The target is the sulfurtransferase complex subunit TusC from Gammaproteobacteria.

Target sequence: MDNQTQTKKQSISLIARRAPYGSGAARQTLDIAFAAAVFERPLNYIFLGDGVYQLLSKQAPEAIKNKPHGAALETLELYGIDEVYVHRNSLLQRALSEDELVCKVTLIDDCTLKELVAESIHVINL

Starting minibinder: MTPFEFAGQIMILLAPNPVDEGVLRRVRAFLRFLKENYGAPQAEFDRAMAEFEAEYERRLEAQNQ

Backbone model:
């Protein structure tokens, strides 16, 4: 890993804490993720608290006619965003399981969360 | 702040230095994508793009001086 020390990633940690729809915060967080991808910045996309609801496959019915947030999250890999993290305790507290999520995620505990944030040069928490 | 104003500020924060035409093209394409996805009015797109273009020109001038 010697060369990796010389080329340390300039990672951005993006913390998505809000439920989808309503305030627009969830969509703004997603916009930041895509902005990071535009500039090919390494991104840790972290879902915490009520943010885990953004990843559910069964979201609001088409009766509201909003663009589906979960479907947009399914496209993250197409944009090179594959470091998607979900706080394990946040799922457990909400009686949710990994199988209910729209995309492949890495479950993390509090210790790993702190490590990811400490390694990042920018932390954006919405 | 509007969604496009916020996106414009984030693009300025994350844009690499030095700037070049490739950076400008990527920002324009991204803001167009957002406009289409949100159904945002042309005036909002024009303002956000103008703000980034002004910052782009400032950086380009500094790089050449």
């Amino acid at each position: 890993m010697d060369n990796q020390t010389q080329t340390k990633k300039q990672s951005i940690s993006l913390i998505a804490r809000r439920a989808p729809y309503g305030s627009g915060a969830a969509r703004q967080t997603l916009d930041i993720a895509f902005a990071a991808a535009v500039f090919e910045r390494p991104l840790n996309y972290i879902f915490l608290g009520d943010g885990v609801y953004q990843l559910l496959s069964k979201q609001a019915p088409e009766a509201i006619k909003n663009k589906p947030h979960g479907a947009a999250l399914e496209t993250l890999e197409l944009y090179g965003i594959d470091e998607v993290y979900v706080h394990r305790n946040s799922l457990l507290q909400r009686a949710l399981s990994e199988d209910e999520l729209v995309c492949k995620v890495t479950l993390i505990d509090d210790c790993t969360l702190k490590e990811l944030v400490a390694e990042s040069i920018h932390v954006i928490n919405l | 702040m509007t969604p496009f104003e916020f996106a414009g500020q984030i693009m300025i924060l994350l844009a690499p230095n030095p700037v070049d035409e490739g950076v400008l093209r990527r920002v324009r394409a991204f803001l167009r994508f957002l406009k289409e996805n949100y159904g945002a009015p042309q005036a909002e797109f024009d303002r956000a793009m103008a703000e980034f273009e002004a910052e782009y020109e400032r950086r380009l001038e500094a790089q050449n001086q």

All structures and binding effects here are computed rather than measured, so they may be mistaken.

## Step 1: Phe30

The binder's Phe30, in helix 2, rests against the target's Phe34, Ala35 and Val38. What comes of mutating phenylalanine 30 to tyrosine?

Computed binding goes down, and the starting design remains the current lead. The variant cannot be placed reliably on the target, so its contacts are unknown. The added hydroxyl may be unwelcome on this nonpolar patch.

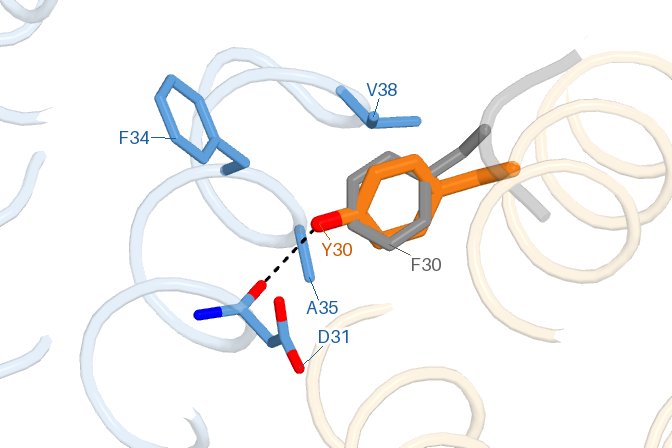
Phenylalanine 30 to tyrosine, with the old side chain gray, the new one orange, and target Asp31, Phe34, Ala35 and Val38 blue. The close-ups each come from a single predicted structure, whose polar contacts are dashed; the text goes by what most predictions agree on, which may be fewer bonds.

## Step 2: Asn37

Further along helix 2, Asn37 only grazes target Lys67. How does changing asparagine 37 to arginine affect the design?

The modelled interaction gets much stronger, making this the current lead. Arg37 lies against target Arg27 and Asp31, and its salt bridge to Asp31 probably outweighs the repulsion from Arg27. Binder Pro3, Phe6 and Ile10 gain contacts with target Gln28, Leu126 and Ile124, respectively, while Phe6 leaves Gln28 and binder Arg26 loses its salt bridge to target Glu40.

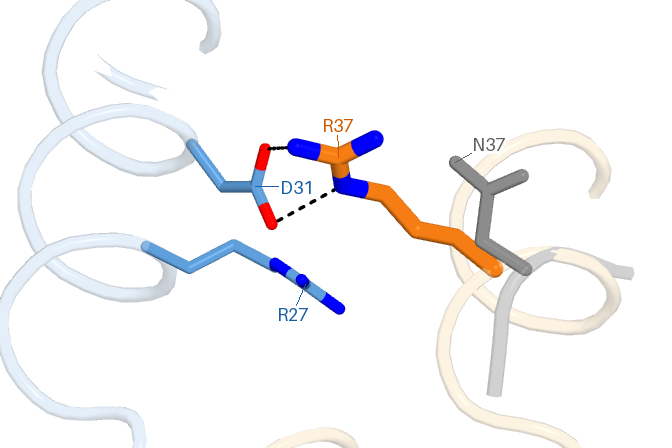
Asparagine 37 to arginine near target Arg27 and Asp31, with the old binder overlaid on the new pose.

## Step 3: Phe30

With Arg37 in place, binder Phe30 still meets target Phe34, Ala35 and Val38. What does phenylalanine 30 to tyrosine do now?

This variant is a far poorer predicted binder and is dropped. Tyr30 keeps those neighbours and hydrogen-bonds to the backbone of target Asp31, but binder Arg26 loses its hydrogen bond to the backbone of target Val38. Burying the hydroxyl may cost more than its new bond repays.

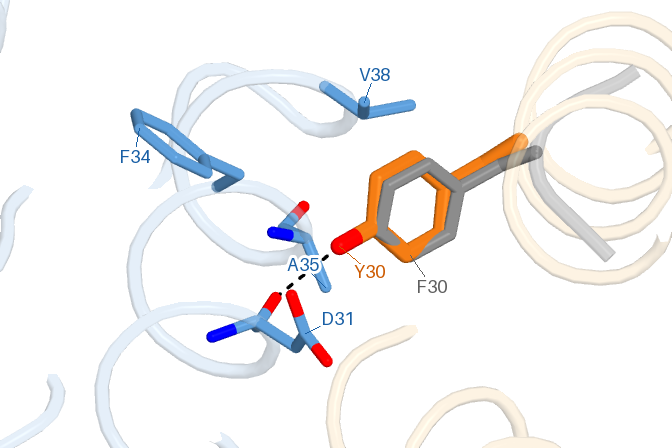
Phenylalanine 30 to tyrosine beside target Asp31, Phe34, Ala35 and Val38.

## Step 4: Pro3

Early in helix 1, Pro3 makes a backbone hydrogen bond to target Gln28. What follows from mutating proline 3 to asparagine?

The modelled interaction gets weaker, so proline stays. Asn3 both touches and hydrogen-bonds to Gln28, which leaves the decline unexplained by contacts.

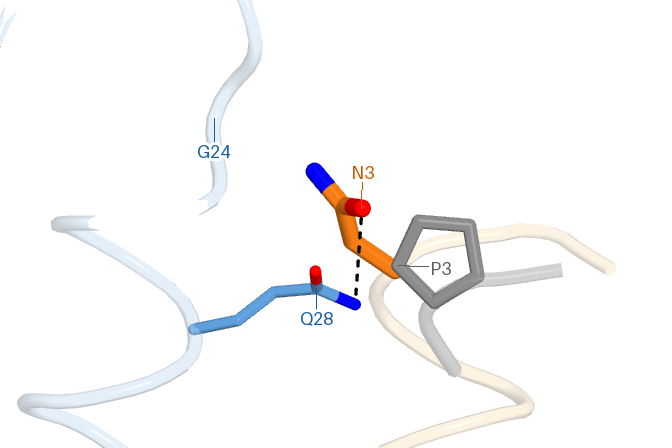
Proline 3 to asparagine near target Gly24 and Gln28.

## Step 5: Phe30

The ring of binder Phe30 covers target Phe34, Ala35 and Val38. What happens on changing phenylalanine 30 to aspartate?

The result is a much poorer predicted binder, and phenylalanine stays. No dependable model of the complex emerges. A short, charged side chain is probably ill suited to covering nonpolar surface.

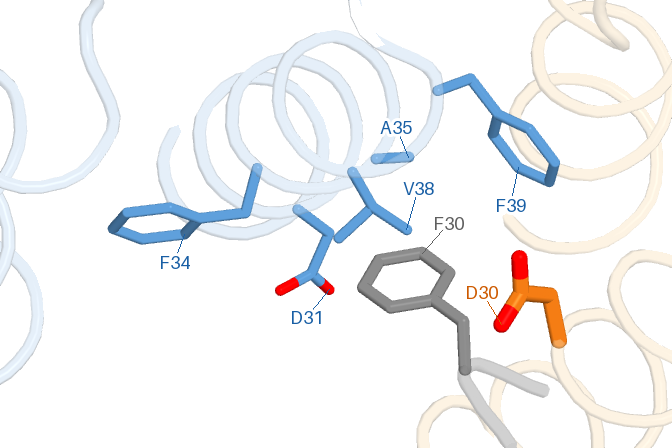
Phenylalanine 30 to aspartate near target Asp31, Phe34, Ala35, Val38 and Phe39.

## Step 6: Pro3

The current lead retains the backbone bond from Pro3 to target Gln28. How does proline 3 to lysine fare?

Computed binding goes down sharply, and the mutation is discarded. Lys3 preserves the bond and also leans on Gln28, so the contacts offer no explanation. Proline's rigid ring may set up the start of the helix in a way neither replacement does.

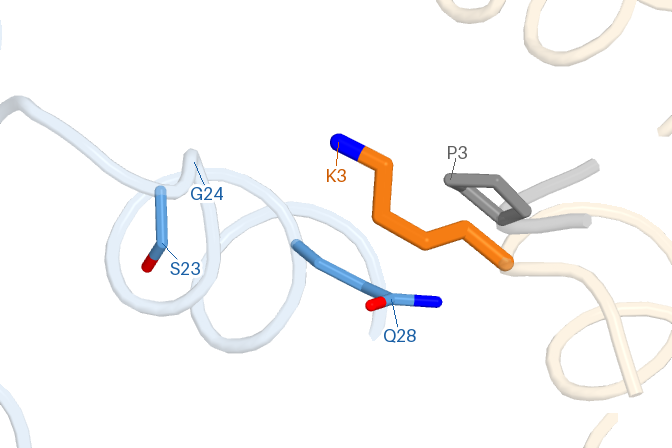
Proline 3 to lysine near target Ser23, Gly24 and Gln28.

## Step 7: Arg37

Binder Arg37 lies along target Arg27 and forms a salt bridge with target Asp31. What is the effect of arginine 37 to alanine?

The modelled interaction gets much weaker, and arginine is kept. Ala37 only brushes Arg27, and binder Pro3 loses its bond to target Gln28. A methyl group probably lacks both the reach and the charge to engage this site.

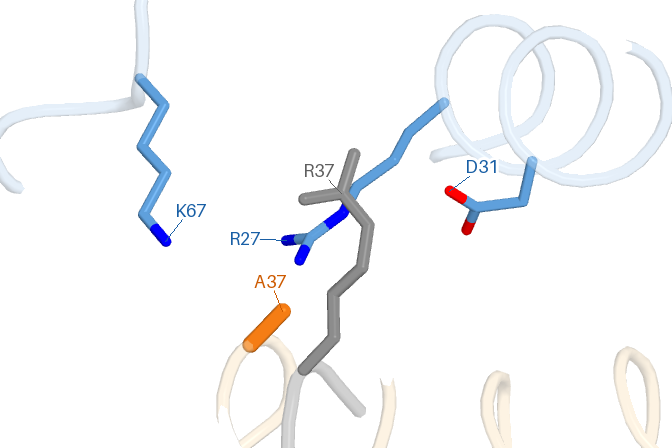
Arginine 37 to alanine near target Arg27, Asp31 and Lys67.

## Step 8: Met11

In helix 1, binder Met11 sits against target Ala35 and Phe39. How does the design respond to methionine 11 to tryptophan?

Computed binding goes down steeply, so methionine remains. The variant's position on the target is uncertain. The bulky, rigid indole may not fit where a flexible chain does.

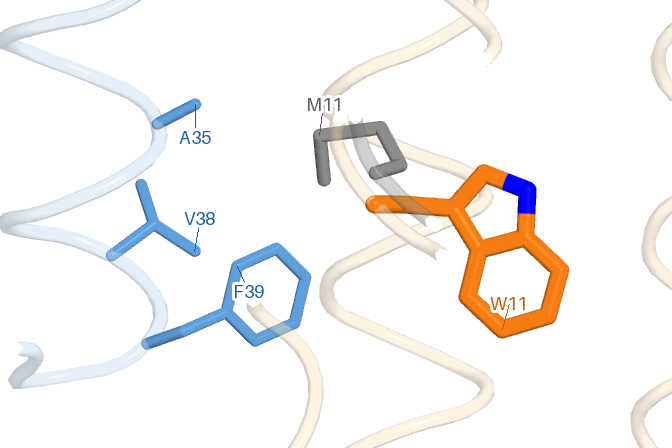
Methionine 11 to tryptophan beside target Ala35, Val38 and Phe39.

## Step 9: Ile10

Binder Ile10, also in helix 1, touches target Ile32 and Ile124. What does isoleucine 10 to methionine bring?

The modelled interaction gets weaker, leaving the current lead in place. Met10 reaches the same two residues, so the contacts alone do not account for this. Isoleucine's stiffer, branched shape may fit them more closely.

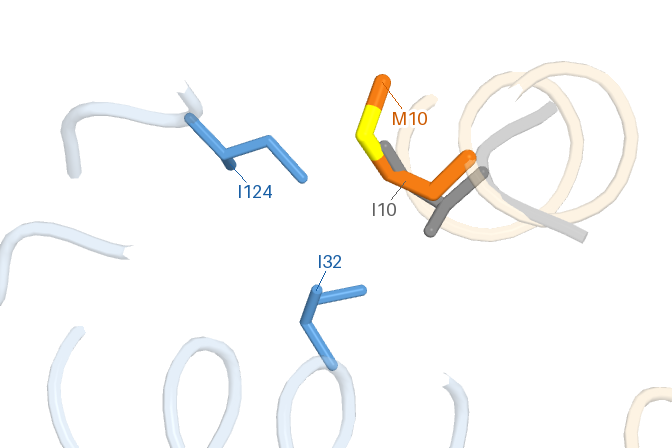
Isoleucine 10 to methionine beside target Ile32 and Ile124.

## Step 10: Val27

From helix 2, binder Val27 leans on target Phe39. Where does valine 27 to glycine take the design?

Computed binding goes up, and this becomes the current lead. Gly27 hardly meets Phe39, and binder Leu14 also loses contact with that ring. However, binder Phe6 returns to target Gln28, and binder Arg26 regains its salt bridge to target Glu40. Removing the side chain may let the binder settle differently.

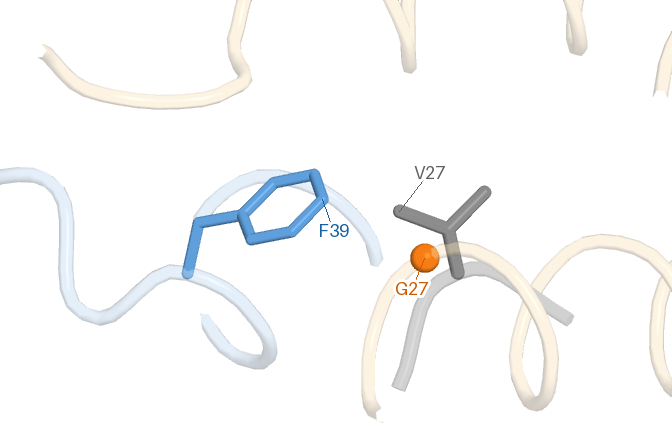
Valine 27 to glycine near target Phe39.

## Step 11: Leu13

Binder Leu13, late in helix 1, rests on His122 in a target strand. What results from leucine 13 to aspartate?

The variant is a far poorer predicted binder and is set aside. Asp13 finds no lasting partner on the target, and binder Pro3 loses its bond to target Gln28. Aspartate is probably too short and polar to replace leucine against the histidine ring.

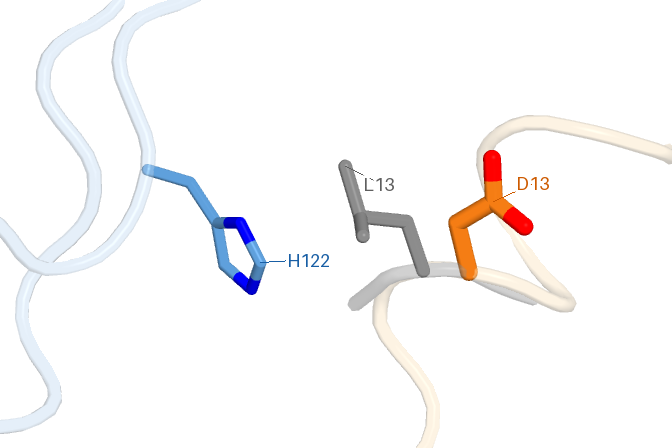
Leucine 13 to aspartate near target His122.

## Step 12: Ala7

In helix 1, binder Ala7 scarcely reaches target Gln28. How does alanine 7 to methionine turn out?

This is a better predicted binder and takes over as the current lead. Met7 lies across target Gln28, Asp31 and Ile32, probably filling space that alanine leaves empty. Binder Leu13 now meets target Ile124, and binder Leu14 and Phe52 meet target Phe39. Meanwhile, binder Met11 leaves target Ala35, and the bridge from Arg26 to target Glu40 disappears.

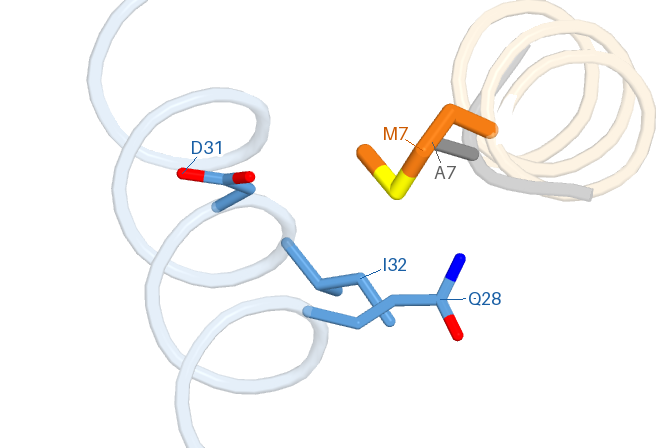
Alanine 7 to methionine beside target Gln28, Asp31 and Ile32.

## Step 13: Ile10

Binder Ile10 still spans target Ile32 and Ile124. What follows from isoleucine 10 to leucine?

The modelled interaction gets much weaker, so isoleucine is retained. Leu10 holds only Ile32, while binder Leu13 loses target Ile124 and binder Leu14 loses target Ala36. Since the two side chains are isomers, the position of the branch probably matters, in keeping with the methionine result here.

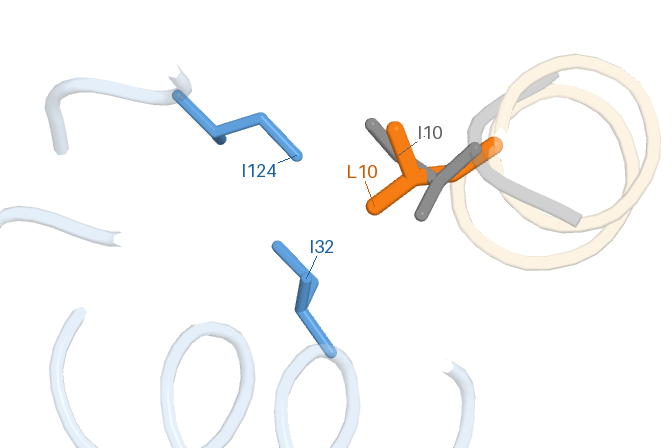
Isoleucine 10 to leucine beside target Ile32 and Ile124.

## Step 14: Ala15

In the loop after helix 1, binder Ala15 touches target Phe39. What is the effect of alanine 15 to aspartate?

Computed binding goes down, and alanine stays. Asp15 merely skims target Phe39 and Arg41, while binder Leu14 and Arg26 stop nestling against target Phe39 and Val38, respectively. A charge beside the aromatic ring, with no salt bridge to compensate, is a likely cause.

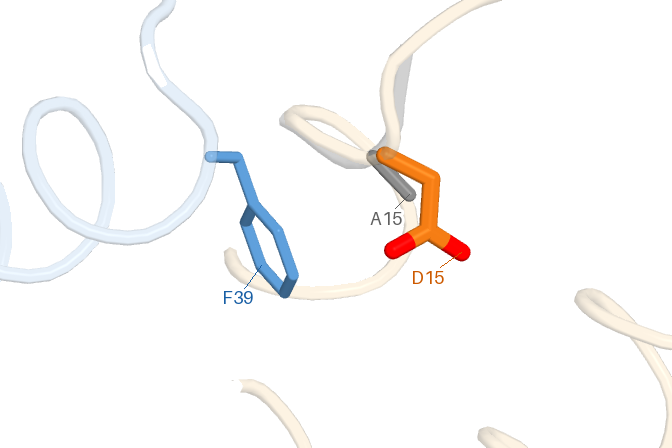
Alanine 15 to aspartate near target Phe39.

## Step 15: Arg37

Binder Arg37 bridges to target Asp31 and lies against the like-charged target Arg27, with which it now shares a backbone hydrogen bond. What does reversing the charge, arginine 37 to aspartate, do?

Computed binding is about the same, and the current lead keeps arginine. Asp37 forms a salt bridge with Arg27 and sits near the like-charged Asp31. Either charge finds one attraction and one repulsion, which may explain the tie.

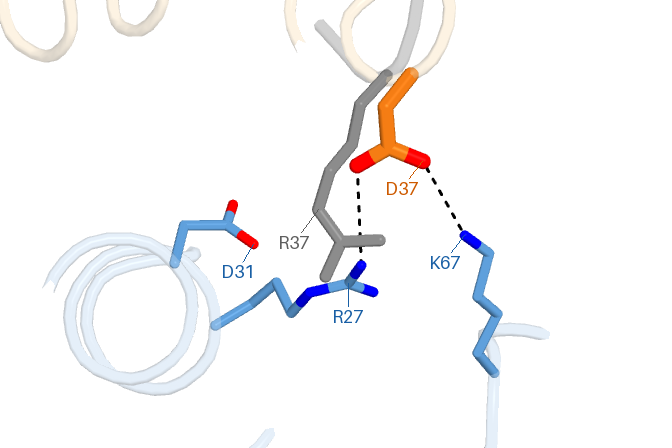
Arginine 37 to aspartate near target Arg27, Asp31 and Lys67.

## Step 16: Ala15

Back in the loop, binder Ala15 rests on target Phe39. How does alanine 15 to isoleucine compare?

The modelled interaction is essentially unchanged, so alanine is kept. Ile15 trades the Phe39 contact for a backbone hydrogen bond to target Arg41, and binder Arg26 no longer leans on target Val38. The gain and losses may roughly cancel.

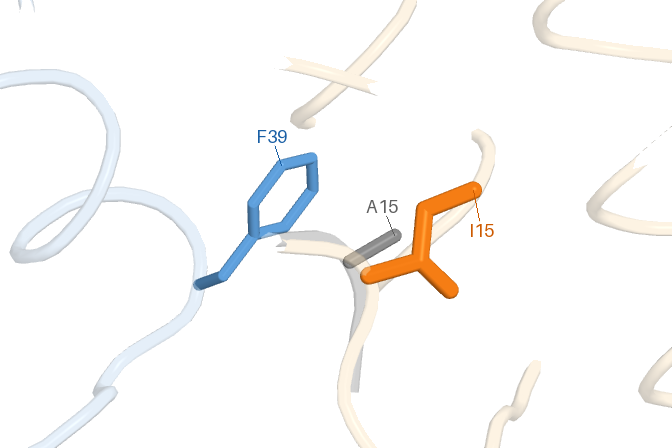
Alanine 15 to isoleucine near target Phe39.

## Step 17: Phe6

Binder Phe6, in helix 1, lies against target Gln28 and Leu126. What comes of phenylalanine 6 to tyrosine?

Computed binding holds roughly steady, and the mutation is not carried forward. Tyr6 keeps both neighbours, although binder Arg37 loses its backbone bond to target Arg27. This site seems to have room for a hydroxyl.

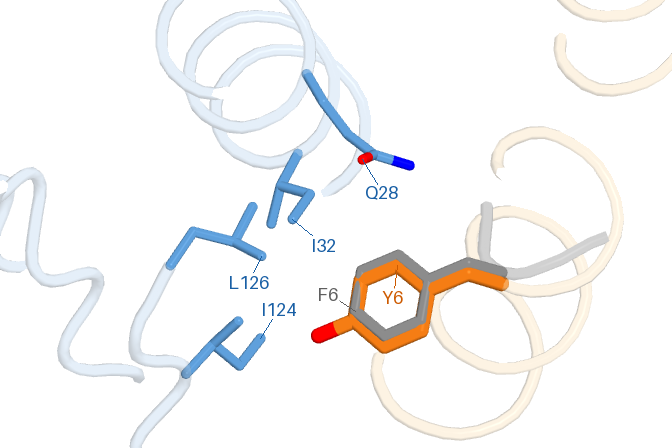
Phenylalanine 6 to tyrosine near target Gln28, Ile32, Ile124 and Leu126.

## What the predictions favour

The best design of the series, a far better predicted binder than the start, carries asparagine 37 to arginine, valine 27 to glycine and alanine 7 to methionine.

Final minibinder: MTPFEFMGQIMILLAPNPVDEGVLRRGRAFLRFLKERYGAPQAEFDRAMAEFEAEYERRLEAQNQ

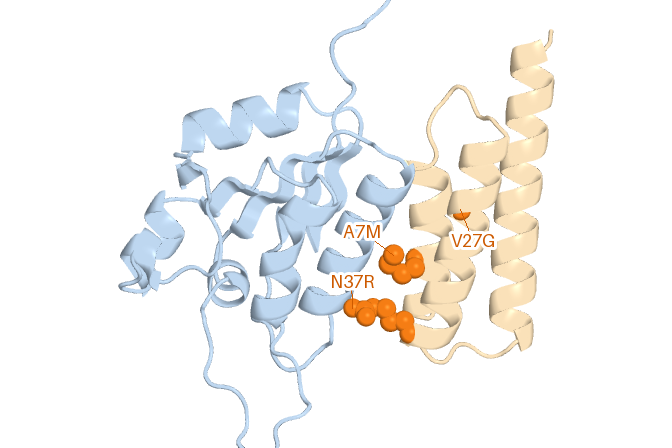
The final complex, with the target pale blue, the binder pale orange, and side chains that differ from the start as orange spheres.

The predictions favour closely fitted nonpolar side chains along the target helix from Ile32 to Phe39 and on the neighbouring strands. On the binder, that means methionine at 7 and 11, isoleucine at 10, leucine at 13 and phenylalanine at 30. Binder Leu14, Arg26 and Tyr38 also make contacts, though no mutation tests them.

Opposite target Arg27 and Asp31, binder position 37 does best with a charged side chain, and either sign serves. Proline is preferred at 3, and glycine over valine at 27. Position 6 accepts phenylalanine or tyrosine, and position 15 alanine or isoleucine.

The models advise against aspartate at binder positions 13, 15 and 30, tyrosine at 30, tryptophan at 11, and asparagine or lysine at 3. At position 10, even leucine or methionine lowers computed binding, so shape appears to matter as well as nonpolar character.